Side-chain swaps in an antibody Fv against an L-PSP family protein

The antibody covered a patch of helix, adjoining loops and a short stretch of N-terminal strand on its target, an endoribonuclease L-PSP family protein from Acetobacteraceae. All structures and effects described here are model predictions, and none has been checked by experiment.

Target sequence: MISPFIQSHTPDNNPHGGHYSHCCTAGGFVFISGQLPITKEGIKLVNVSFEEQVKQVLENINECLISANTTRNMLAQIRVYITDVDNWPIFDKIYADWIGGHKPARAVLNVPQLHYGVAIEAEAVALVAS

Starting heavy and light variable domains: VH: DVQLQESGPSLVKPSQTLSLTCSVTGDSVSRKGWSWIRKFPGNRLEYMGYVHYTGQTNYNPSLKSRISITRDTSKNQYYLDLNSVTTEDTATYYCANRTLYYWGQGTLVTVSA VL: DIVLTQSPATLSVTPGNSVSLSCRASQSIGNNLHWYQQKSHESPRLLIKYADTLLSGIPSRFSGSGSGTDFTLSINSVETEDFGMYFCQQQFSLPFTFGGGTKLEIK

Computed backbone of the complex, before any changes:
């Protein structure tokens, strides 16, 4: 017997509120809302390098995984939005170093602009660790 | 800040259950995840498992049939039970948070007749 | 299980010299490797998280590098307070695992 409910999670580094959960669990899956390069102190990393913004977004995704009772090797899908397609190889290198030997489904899309003028945002889906 | 303190017996007989308490101050047991780790003679560390804030647990498979991690949110405590101990379970036991940043001071538990 | 192999098991050094401690993972763990120091009769202390991020309050003579399978903790100009055990730890996948440790001792 399986109870179909949605469990919202708040990671330890939740720097702001809004009308959404940072992530939620439903049906054995974890859905991670778009993570912006915002620090746990609420600082929006607008005036730093693309590399620093990528690292912050990936850290925020990792904190969501922790809050939802899972680990990085359980990522199933990641969707990445960047504002400058010339940054694709830079993202790819940092992402490779972060994800290790795990190969989730991935999309990296170019978009005209992102909230606050940041250079990257990413959303993800994972499985709950058992 | 967050502080953790282990308590429980320092001597347990073989075949009995080792039971430890971790008292948490500075944060709520019900809102975070909490771990147990042990250090054997010879300096080998083993991650034993954790309890998620939802109450779900993850145990090291090497201990799966013997380990239980529970909590009492009214006392702001969480617990380790390790069943059917042998002398090989002699170790210093630590409580810690989920990410292993905050640690208790450790408590030595000796398993002997 | 992901095995973390630390080398050397013991490292003898004269204070003022620099050292590097190695941790090798049995499979790629990205950057999800963390370094701890444990002195006699103390609890482990987190020094470096995610391979290269130094925790607040840790002296800048400590640094970390690496990703994937090969990781290094470096100590520039070792001080007498640095002697003790050093452990690496991964949180990439369950169960989380520790390396066997490196003992840093005075030469």
């Amino acid at each position: 017997m399986i109870s179909p409910f949605i469990q919202s999670h708040t990671p330890d580094n939740n720097p702001h509120g809004g009308h959404y959960s940072h992530c939620c669990t439903a049906g054995g899956f974890v859905f991670i809302s778009g993570q912006l390069p915002i620090t746990k102190e609420g600082i929006k990393l607008v005036n730093v390098s693309f590399e620093e913004q990528v690292k912050q977004v990936l850290e925020n995704i990792n904190e969501c995984l922790i809050s939802a009772n899972t680990t990085r090797n359980m990522l199933a899908q990641i969707r990445v939005y960047i504002t400058d397609v010339d940054n694709w190889p830079i993202f790819d290198k940092i992402y490779a170093d972060w994800i290790g030997g795990h190969k989730p489904a991935r999309a990296v899309l170019n978009v005209p602009q992102l909230h606050y003028g940041v250079a990257i945002e990413a959303e993800a889906v994972a499985l709950v660790a058992s | 800040d967050v502080q953790l303190q282990e308590s429980g017996p320092s001597l347990v007989k073989p075949s009995q259950t080792l039971s430890l308490t971790c008292s948490v101050t500075g944060d709520s047991v019900s809102r975070k995840g909490w771990s147990w780790i042990r250090k054997f003679p010879g300096n080998r560390l083993e991650y034993m498992g954790y309890v998620h804030y939802t109450g779900q647990t993850n145990y090291n498979p090497s201990l799966k049939s013997r380990i239980s991690i529970t909590r009492d949110t009214s006392k702001n405590q969480y617990y380790l039970d390790l069943n059917s101990v042998t002398t090989e379970d002699t170790a210093t036991y630590y409580c810690a948070n989920r990410t292993l940043y905050y640690w208790g001071q450790g408590t030595l538990v000796t398993v002997s007749a | 299980d992901i095995v973390l192999t630390q080398s050397p098991a013991t490292l003898s050094v004269t204070p003022g010299n620099s050292v590097s401690l190695s941790c090798r993972a049995s499979q790629s763990i990205g950057n999800n490797l963390h370094w701890y120091q444990q002195k006699s009769h103390e609890s482990p202390r987190l020094l470096i998280k995610y391979a290269d991020t130094l925790l607040s309050g840790i002296p800048s003579r400590f640094s970390g590098s690496g990703s994937g399978t090969d990781f290094t903790l470096s100590i520039n100009s070792v001080e007498t307070e640095d002697f003790g055990m050093y452990f690496c730890q991964q949180q990439f996948s369950l169960p989380f695992t520790f390396g066997g440790g490196t003992k840093l001792e005075i030469k």

Numbering runs sequentially along each chain. Antibody residues are marked heavy or light, and the rest belong to the target. At the outset, heavy CDR-H2 lay against Gln7 to His9 and Asn69, CDR-H3 met Ile66, and the light chain covered Thr71 to Asn73 and Asp97 to Gly101. Each round was compared with the reference, the best design up to that point.

Round 1. The first swap was heavy arginine 98 to glutamine, in CDR-H3. The arginine had packed against Ile66 and hydrogen-bonded to the Thr70 backbone. Predicted binding was weaker. Glutamine still lay against Ile66 and bonded to its backbone instead, but light-chain contacts with Asp97 and Gly101 disappeared, suggesting that the shorter, neutral side chain altered how the whole Fv sat.

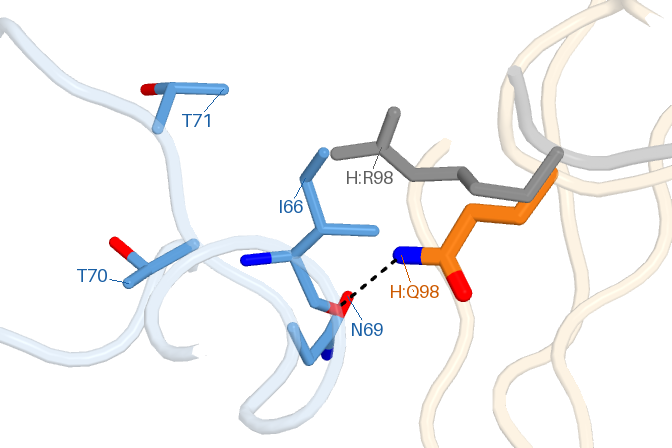
Heavy arginine 98 to glutamine near Ile66, Asn69, Thr70 and Thr71, with the old side chain gray, the new one orange and target residues blue. These views use one predicted model apiece and draw its polar contacts as dashes; a bond that most other predictions lack is treated as absent in the text.

Round 2. Heavy glutamine 56 to arginine replaced a CDR-H2 hydrogen-bond partner of Asn69. This was predicted to weaken binding greatly, and the complex could not be placed reliably. With these particular neighbours, a longer, charged side chain may have been hard to accommodate.

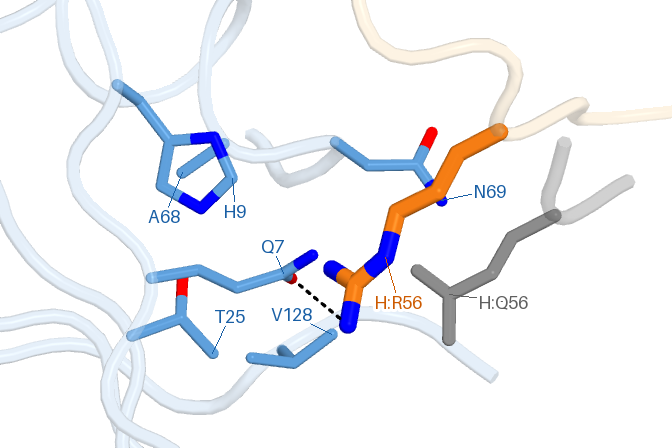
Heavy glutamine 56 to arginine, with Gln7, His9, Thr25, Ala68, Asn69 and Val128.

Round 3. Heavy tyrosine 53 to histidine changed the CDR-H2 residue that hydrogen-bonded to His9 and the Ser8 backbone. Predicted affinity was lower. Histidine only grazed His9 and Ser67, and although heavy His52 gained contact with Ala68, heavy Gln56 lost its bond to Asn69. The smaller ring probably lacked the reach to engage the strand.

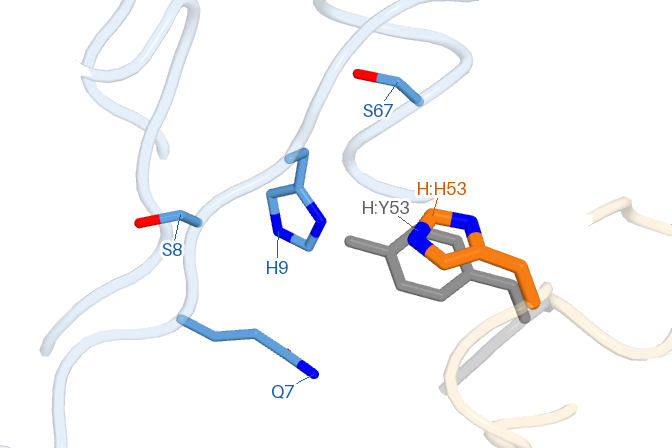
Heavy tyrosine 53 to histidine, with Gln7, Ser8, His9 and Ser67.

Round 4. Heavy tyrosine 50 to arginine altered another CDR-H2 residue, one that both rested on Asn69 and hydrogen-bonded to it. The swap was expected to reduce affinity sharply, and no dependable binding mode emerged. A flexible cation was presumably a poor substitute for a polar ring beside this neutral amide.

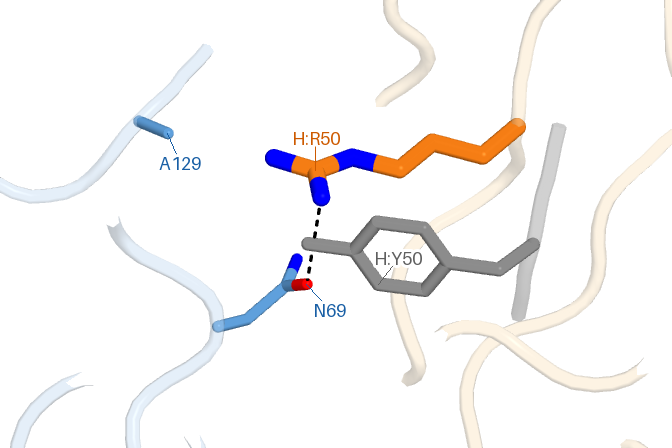
Heavy tyrosine 50 to arginine, with Asn69 and Ala129.

Round 5. In CDR-L3, light glutamine 91 to glutamate added a charge where the amide had only brushed Thr71. This was predicted to strengthen binding, and the variant became the reference. Glutamate made merely glancing contact with Ile66 and Thr71, so direct contacts did not explain the gain.

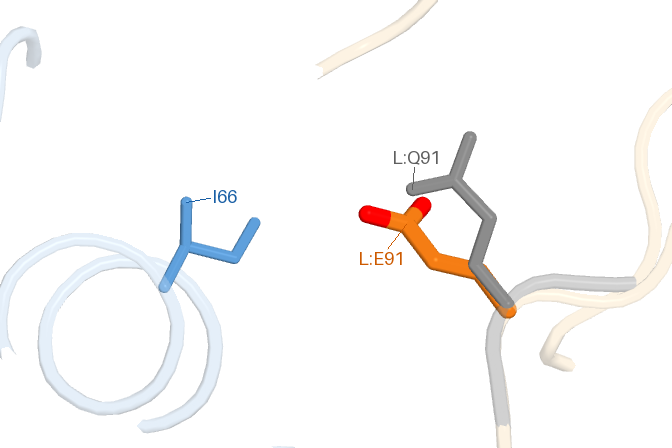
Light glutamine 91 to glutamate, with Ile66.

Round 6. Next door, light phenylalanine 92 to threonine removed a ring that lay against Arg72 and Asn73, at a position whose backbone bonded to that of Asn73. Predicted binding was much weaker, with no trustworthy model of the complex. Threonine could in principle make the same backbone bond, so the lost aromatic surface was the likelier cause.

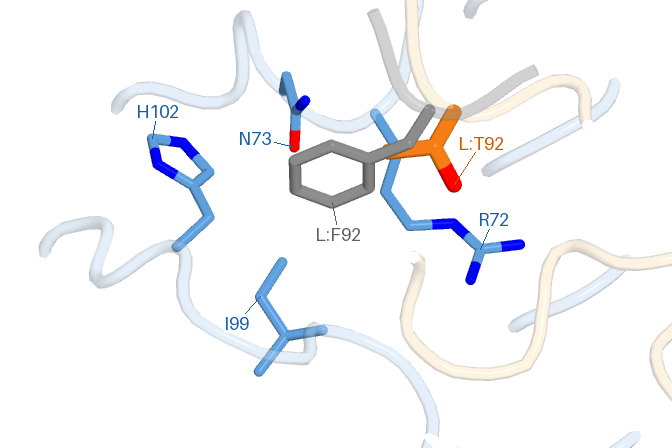
Light phenylalanine 92 to threonine, with Arg72, Asn73, Ile99 and His102.

Round 7. Light isoleucine 29 to glutamate changed a CDR-L1 residue that had scarcely reached Gly100. Predicted affinity was essentially unchanged, and the reference stayed. Glutamate found no lasting partner on the target, consistent with a position that contributed little directly.

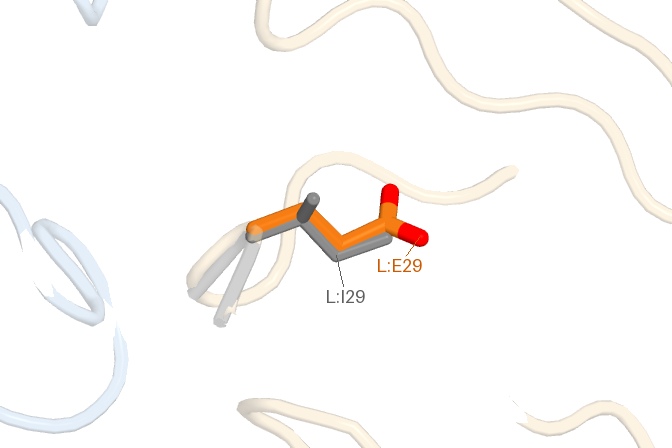
Light isoleucine 29 to glutamate, with no target residue near enough to be drawn.

Round 8. Heavy arginine 98 to threonine shortened the side chain that, in the current reference, packed against Ile66. The swap was predicted to destabilize the complex severely, and the antibody's placement became uncertain. A short, branched residue probably could not cover Ile66 as arginine's long aliphatic stem had.

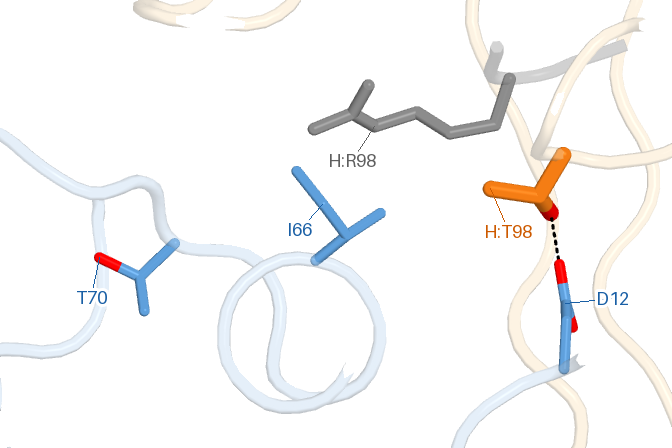
Heavy arginine 98 to threonine, with Asp12, Ile66 and Thr70.

Round 9. Light serine 28 to alanine took the hydroxyl from a CDR-L1 residue that sat against Gly100 and bonded to the Gly101 backbone. Predicted binding was weaker. Alanine kept the Gly100 contact but lost the bond, while light Asn31 and light Ser67 lost contacts with Asp97. The hydroxyl seemed to help hold this edge of the interface in register.

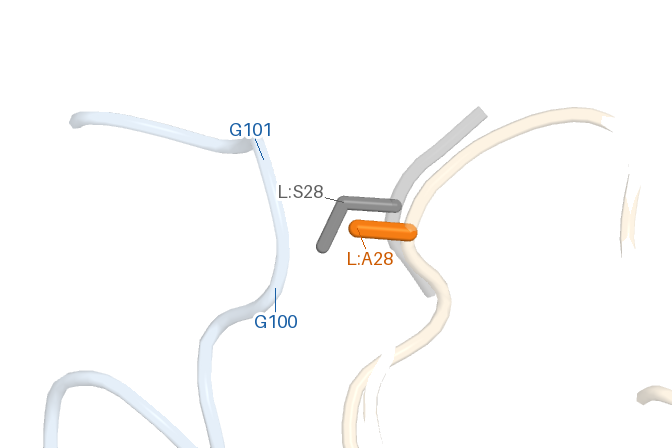
Light serine 28 to alanine, with Gly100 and Gly101.

Round 10. Heavy arginine 98 to proline again replaced the side chain covering Ile66. Predicted affinity was far lower, and no convincing arrangement of the partners was found. Proline shared threonine's lack of reach and may also have distorted the short CDR-H3 loop.

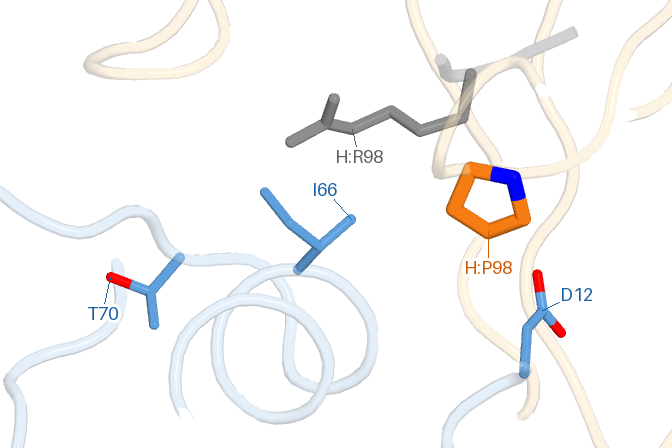
Heavy arginine 98 to proline, with Asp12, Ile66 and Thr70.

Round 11. Light serine 93 to alanine changed a CDR-L3 residue resting against Asn73. This was expected to enhance affinity, and it joined light Glu91 in the new reference. Alanine made the same contact. Serine had formed no hydrogen bond with the target, so removing its hydroxyl may have lowered the cost of shedding water there.

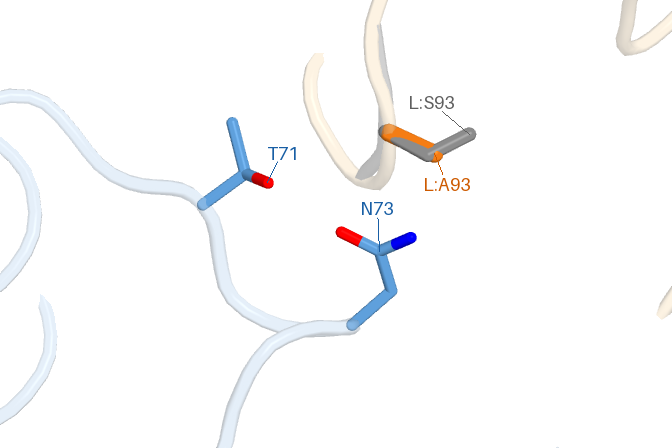
Light serine 93 to alanine, with Thr71 and Asn73.

Round 12. Three swaps came together: heavy tyrosine 50 to histidine, heavy glutamine 56 to arginine and light asparagine 32 to aspartate. Both heavy residues had hydrogen-bonded to Asn69, while the light one, in CDR-L1, had lain against Arg72. The combination was predicted to stabilize the complex, and all three were carried forward. Light Asp32 added a salt bridge to Arg72, heavy His50 kept a bond to Asn69, and heavy Arg56 only skimmed Asn69 and Val128 to Ser130. Elsewhere, heavy Thr99 met Ile66 and heavy Tyr53 bonded to the Ser8 backbone, while heavy His52 lost its bond to the Asn69 backbone. The salt bridge was a plausible contributor, but no swap could be credited individually. Given round 2, heavy Arg56 apparently depended on its surroundings, perhaps on room left by the smaller histidine.

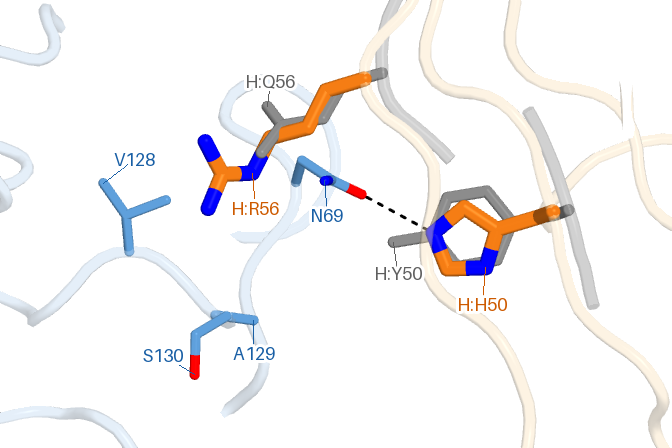
Heavy glutamine 56 to arginine and heavy tyrosine 50 to histidine, with Asn69, Val128, Ala129 and Ser130.

Round 13. Heavy arginine 98 to methionine put a long, uncharged side chain in place of the one lying on Ile66. It was predicted to weaken binding. Methionine kept that contact, and the light chain gained others with Glu59, Asn62 and Glu63, but heavy Thr99 left Ile66 and light Ser67 left Asp97. As with glutamine, length seemed enough to preserve a docked complex, while arginine's charged tip may have helped set its orientation.

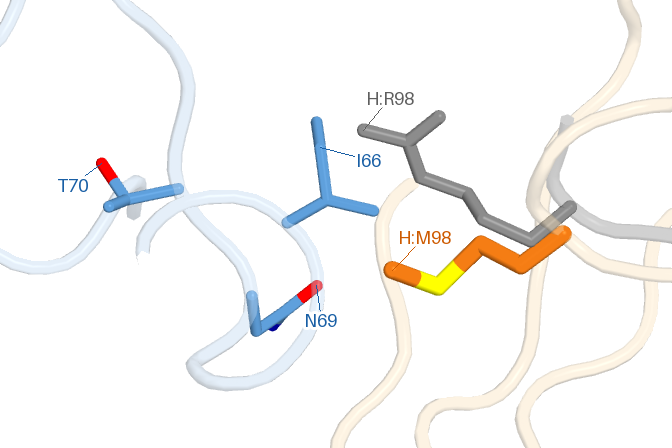
Heavy arginine 98 to methionine, with Ile66, Asn69 and Thr70.

Round 14. This round combined heavy tyrosine 53 to serine, light glutamate 91 to arginine and light leucine 94 to tyrosine. The tyrosine had bonded to Ser8 and His9, the glutamate had grazed Ile66 and Thr71, and the leucine had rested on Thr71. Predicted binding was much weaker. Heavy Ser53 made no persistent contact and light Arg91 hardly reached Thr71, whereas light Tyr94 bonded to Asn69 and spread over Thr70, Thr71 and Ala129. Despite added packing elsewhere, bonds from heavy Asn58 to Asn69 and light Ser28 to Gly101 were lost, as was heavy Thr99's contact with Ile66. Releasing the strand or reversing the charge could have been costly, but their effects could not be separated.

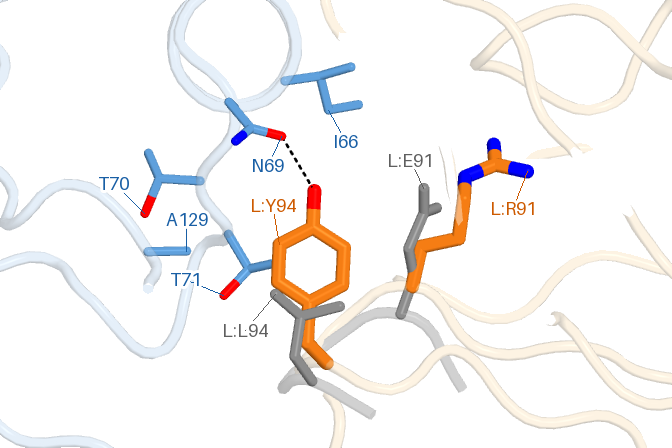
Light leucine 94 to tyrosine and light glutamate 91 to arginine, with Ile66, Asn69, Thr70, Thr71 and Ala129.

Round 15. Heavy asparagine 58 to tyrosine replaced a CDR-H2 amide that hydrogen-bonded to Asn69 in the reference. The swap was expected to reduce affinity. Tyrosine lost the bond and only brushed Ser130, probably because its hydroxyl lay too far out to serve the same partner.

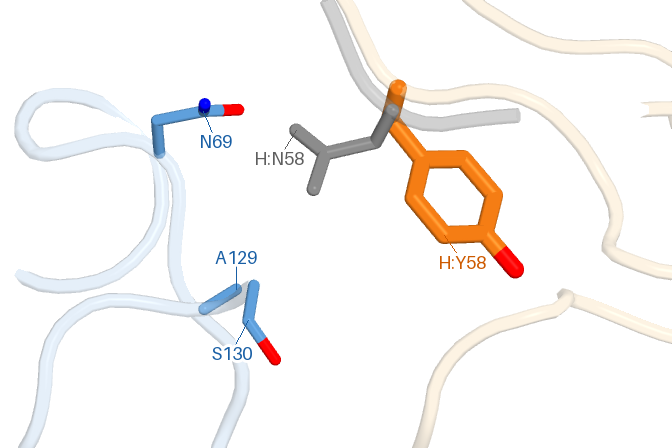
Heavy asparagine 58 to tyrosine, with Asn69, Ala129 and Ser130.

Round 16. Heavy asparagine 58 to serine was joined by light glycine 30 to isoleucine and light alanine 93 to leucine. These positions had, respectively, bonded to Asn69, skirted Asp97 to Gly100 and rested on Asn73. Predicted affinity was far lower, and the binding geometry was left unresolved. Crowding from the larger light-chain residues was plausible, as was loss of the Asn69 bond, though neither was isolated.

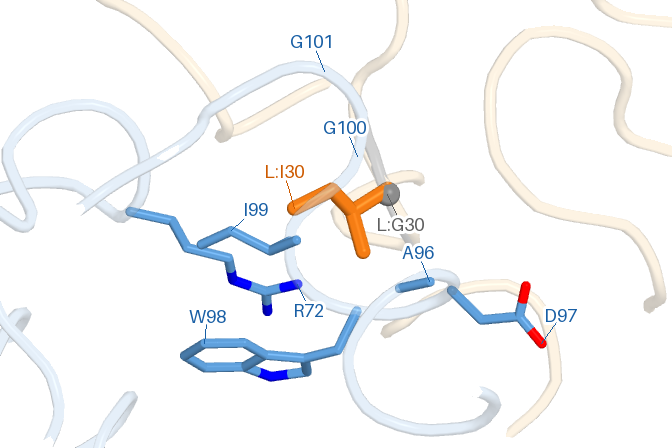
Light glycine 30 to isoleucine, overlaid on the earlier design's pose, with Arg72, Ala96, Asp97, Trp98, Ile99, Gly100 and Gly101.

Round 17. The swaps were light aspartate 32 to tyrosine, light phenylalanine 92 to proline and light leucine 94 to proline. The aspartate had formed the Arg72 salt bridge, the leucine had lain on Thr71, and the phenylalanine had covered Arg72, Asn73 and His102 while bonding backbone to backbone with Asn73. Together they were predicted to destabilize the complex greatly, and no credible docking remained. The set removed both an acid and a ring from beside Arg72, and the prolines may have reshaped CDR-L3, so the blame could not be apportioned.

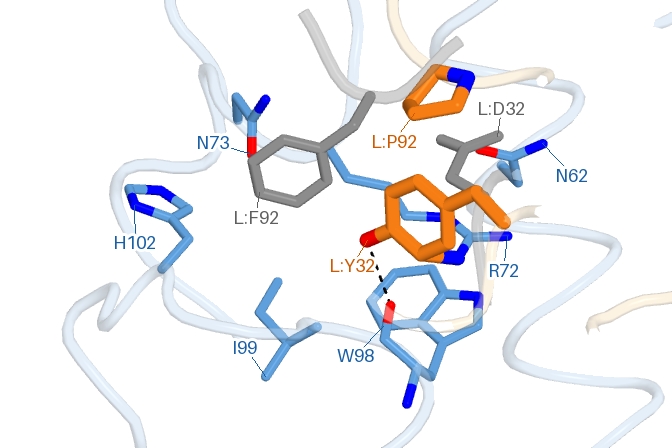
Light phenylalanine 92 to proline and light aspartate 32 to tyrosine, with Asn62, Arg72, Asn73, Trp98, Ile99 and His102.

The best design overall was the reference from round 12, carrying heavy His50 and Arg56 with light Asp32, Glu91 and Ala93. Its predicted binding was much stronger than that of the starting antibody, and its interface was modelled with confidence.

Final sequences: VH: DVQLQESGPSLVKPSQTLSLTCSVTGDSVSRKGWSWIRKFPGNRLEYMGHVHYTGRTNYNPSLKSRISITRDTSKNQYYLDLNSVTTEDTATYYCANRTLYYWGQGTLVTVSA VL: DIVLTQSPATLSVTPGNSVSLSCRASQSIGNDLHWYQQKSHESPRLLIKYADTLLSGIPSRFSGSGSGTDFTLSINSVETEDFGMYFCQQEFALPFTFGGGTKLEIK

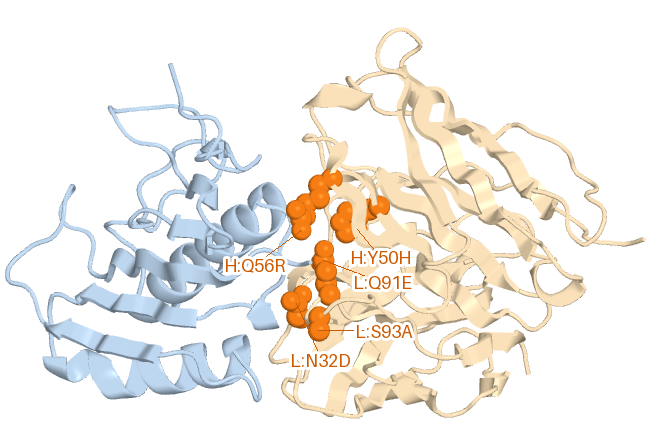
The final complex, with the target pale blue, the antibody pale orange and side chains that differ from the start as orange spheres.

Across the run, the predictions favored an interface built around Ile66 and Asn69 to Asn73. Ile66 was best served by the long arginine at heavy 98. Asn69 suited hydrogen-bonding partners, a polar ring at heavy 50 and asparagine at heavy 58. Around Arg72 and Asn73, the favored pattern was phenylalanine at light 92 and alanine at light 93, with an acid at light 32 supported only as part of a combination. Glutamate was preferred at light 91 for reasons the contacts left unclear. At the edges, tyrosine at heavy 53 held Ser8 and His9, and the hydroxyl of light Ser28 held the Gly101 backbone.

The predictions argued against short residues at heavy 98, arginine at heavy 50, tyrosine at heavy 58 and losing the ring at light 92. Arginine at heavy 56 was tolerated only alongside other swaps. Bulk at light 30 and 93 and prolines in CDR-L3 also warranted caution, although they were seen only in combinations.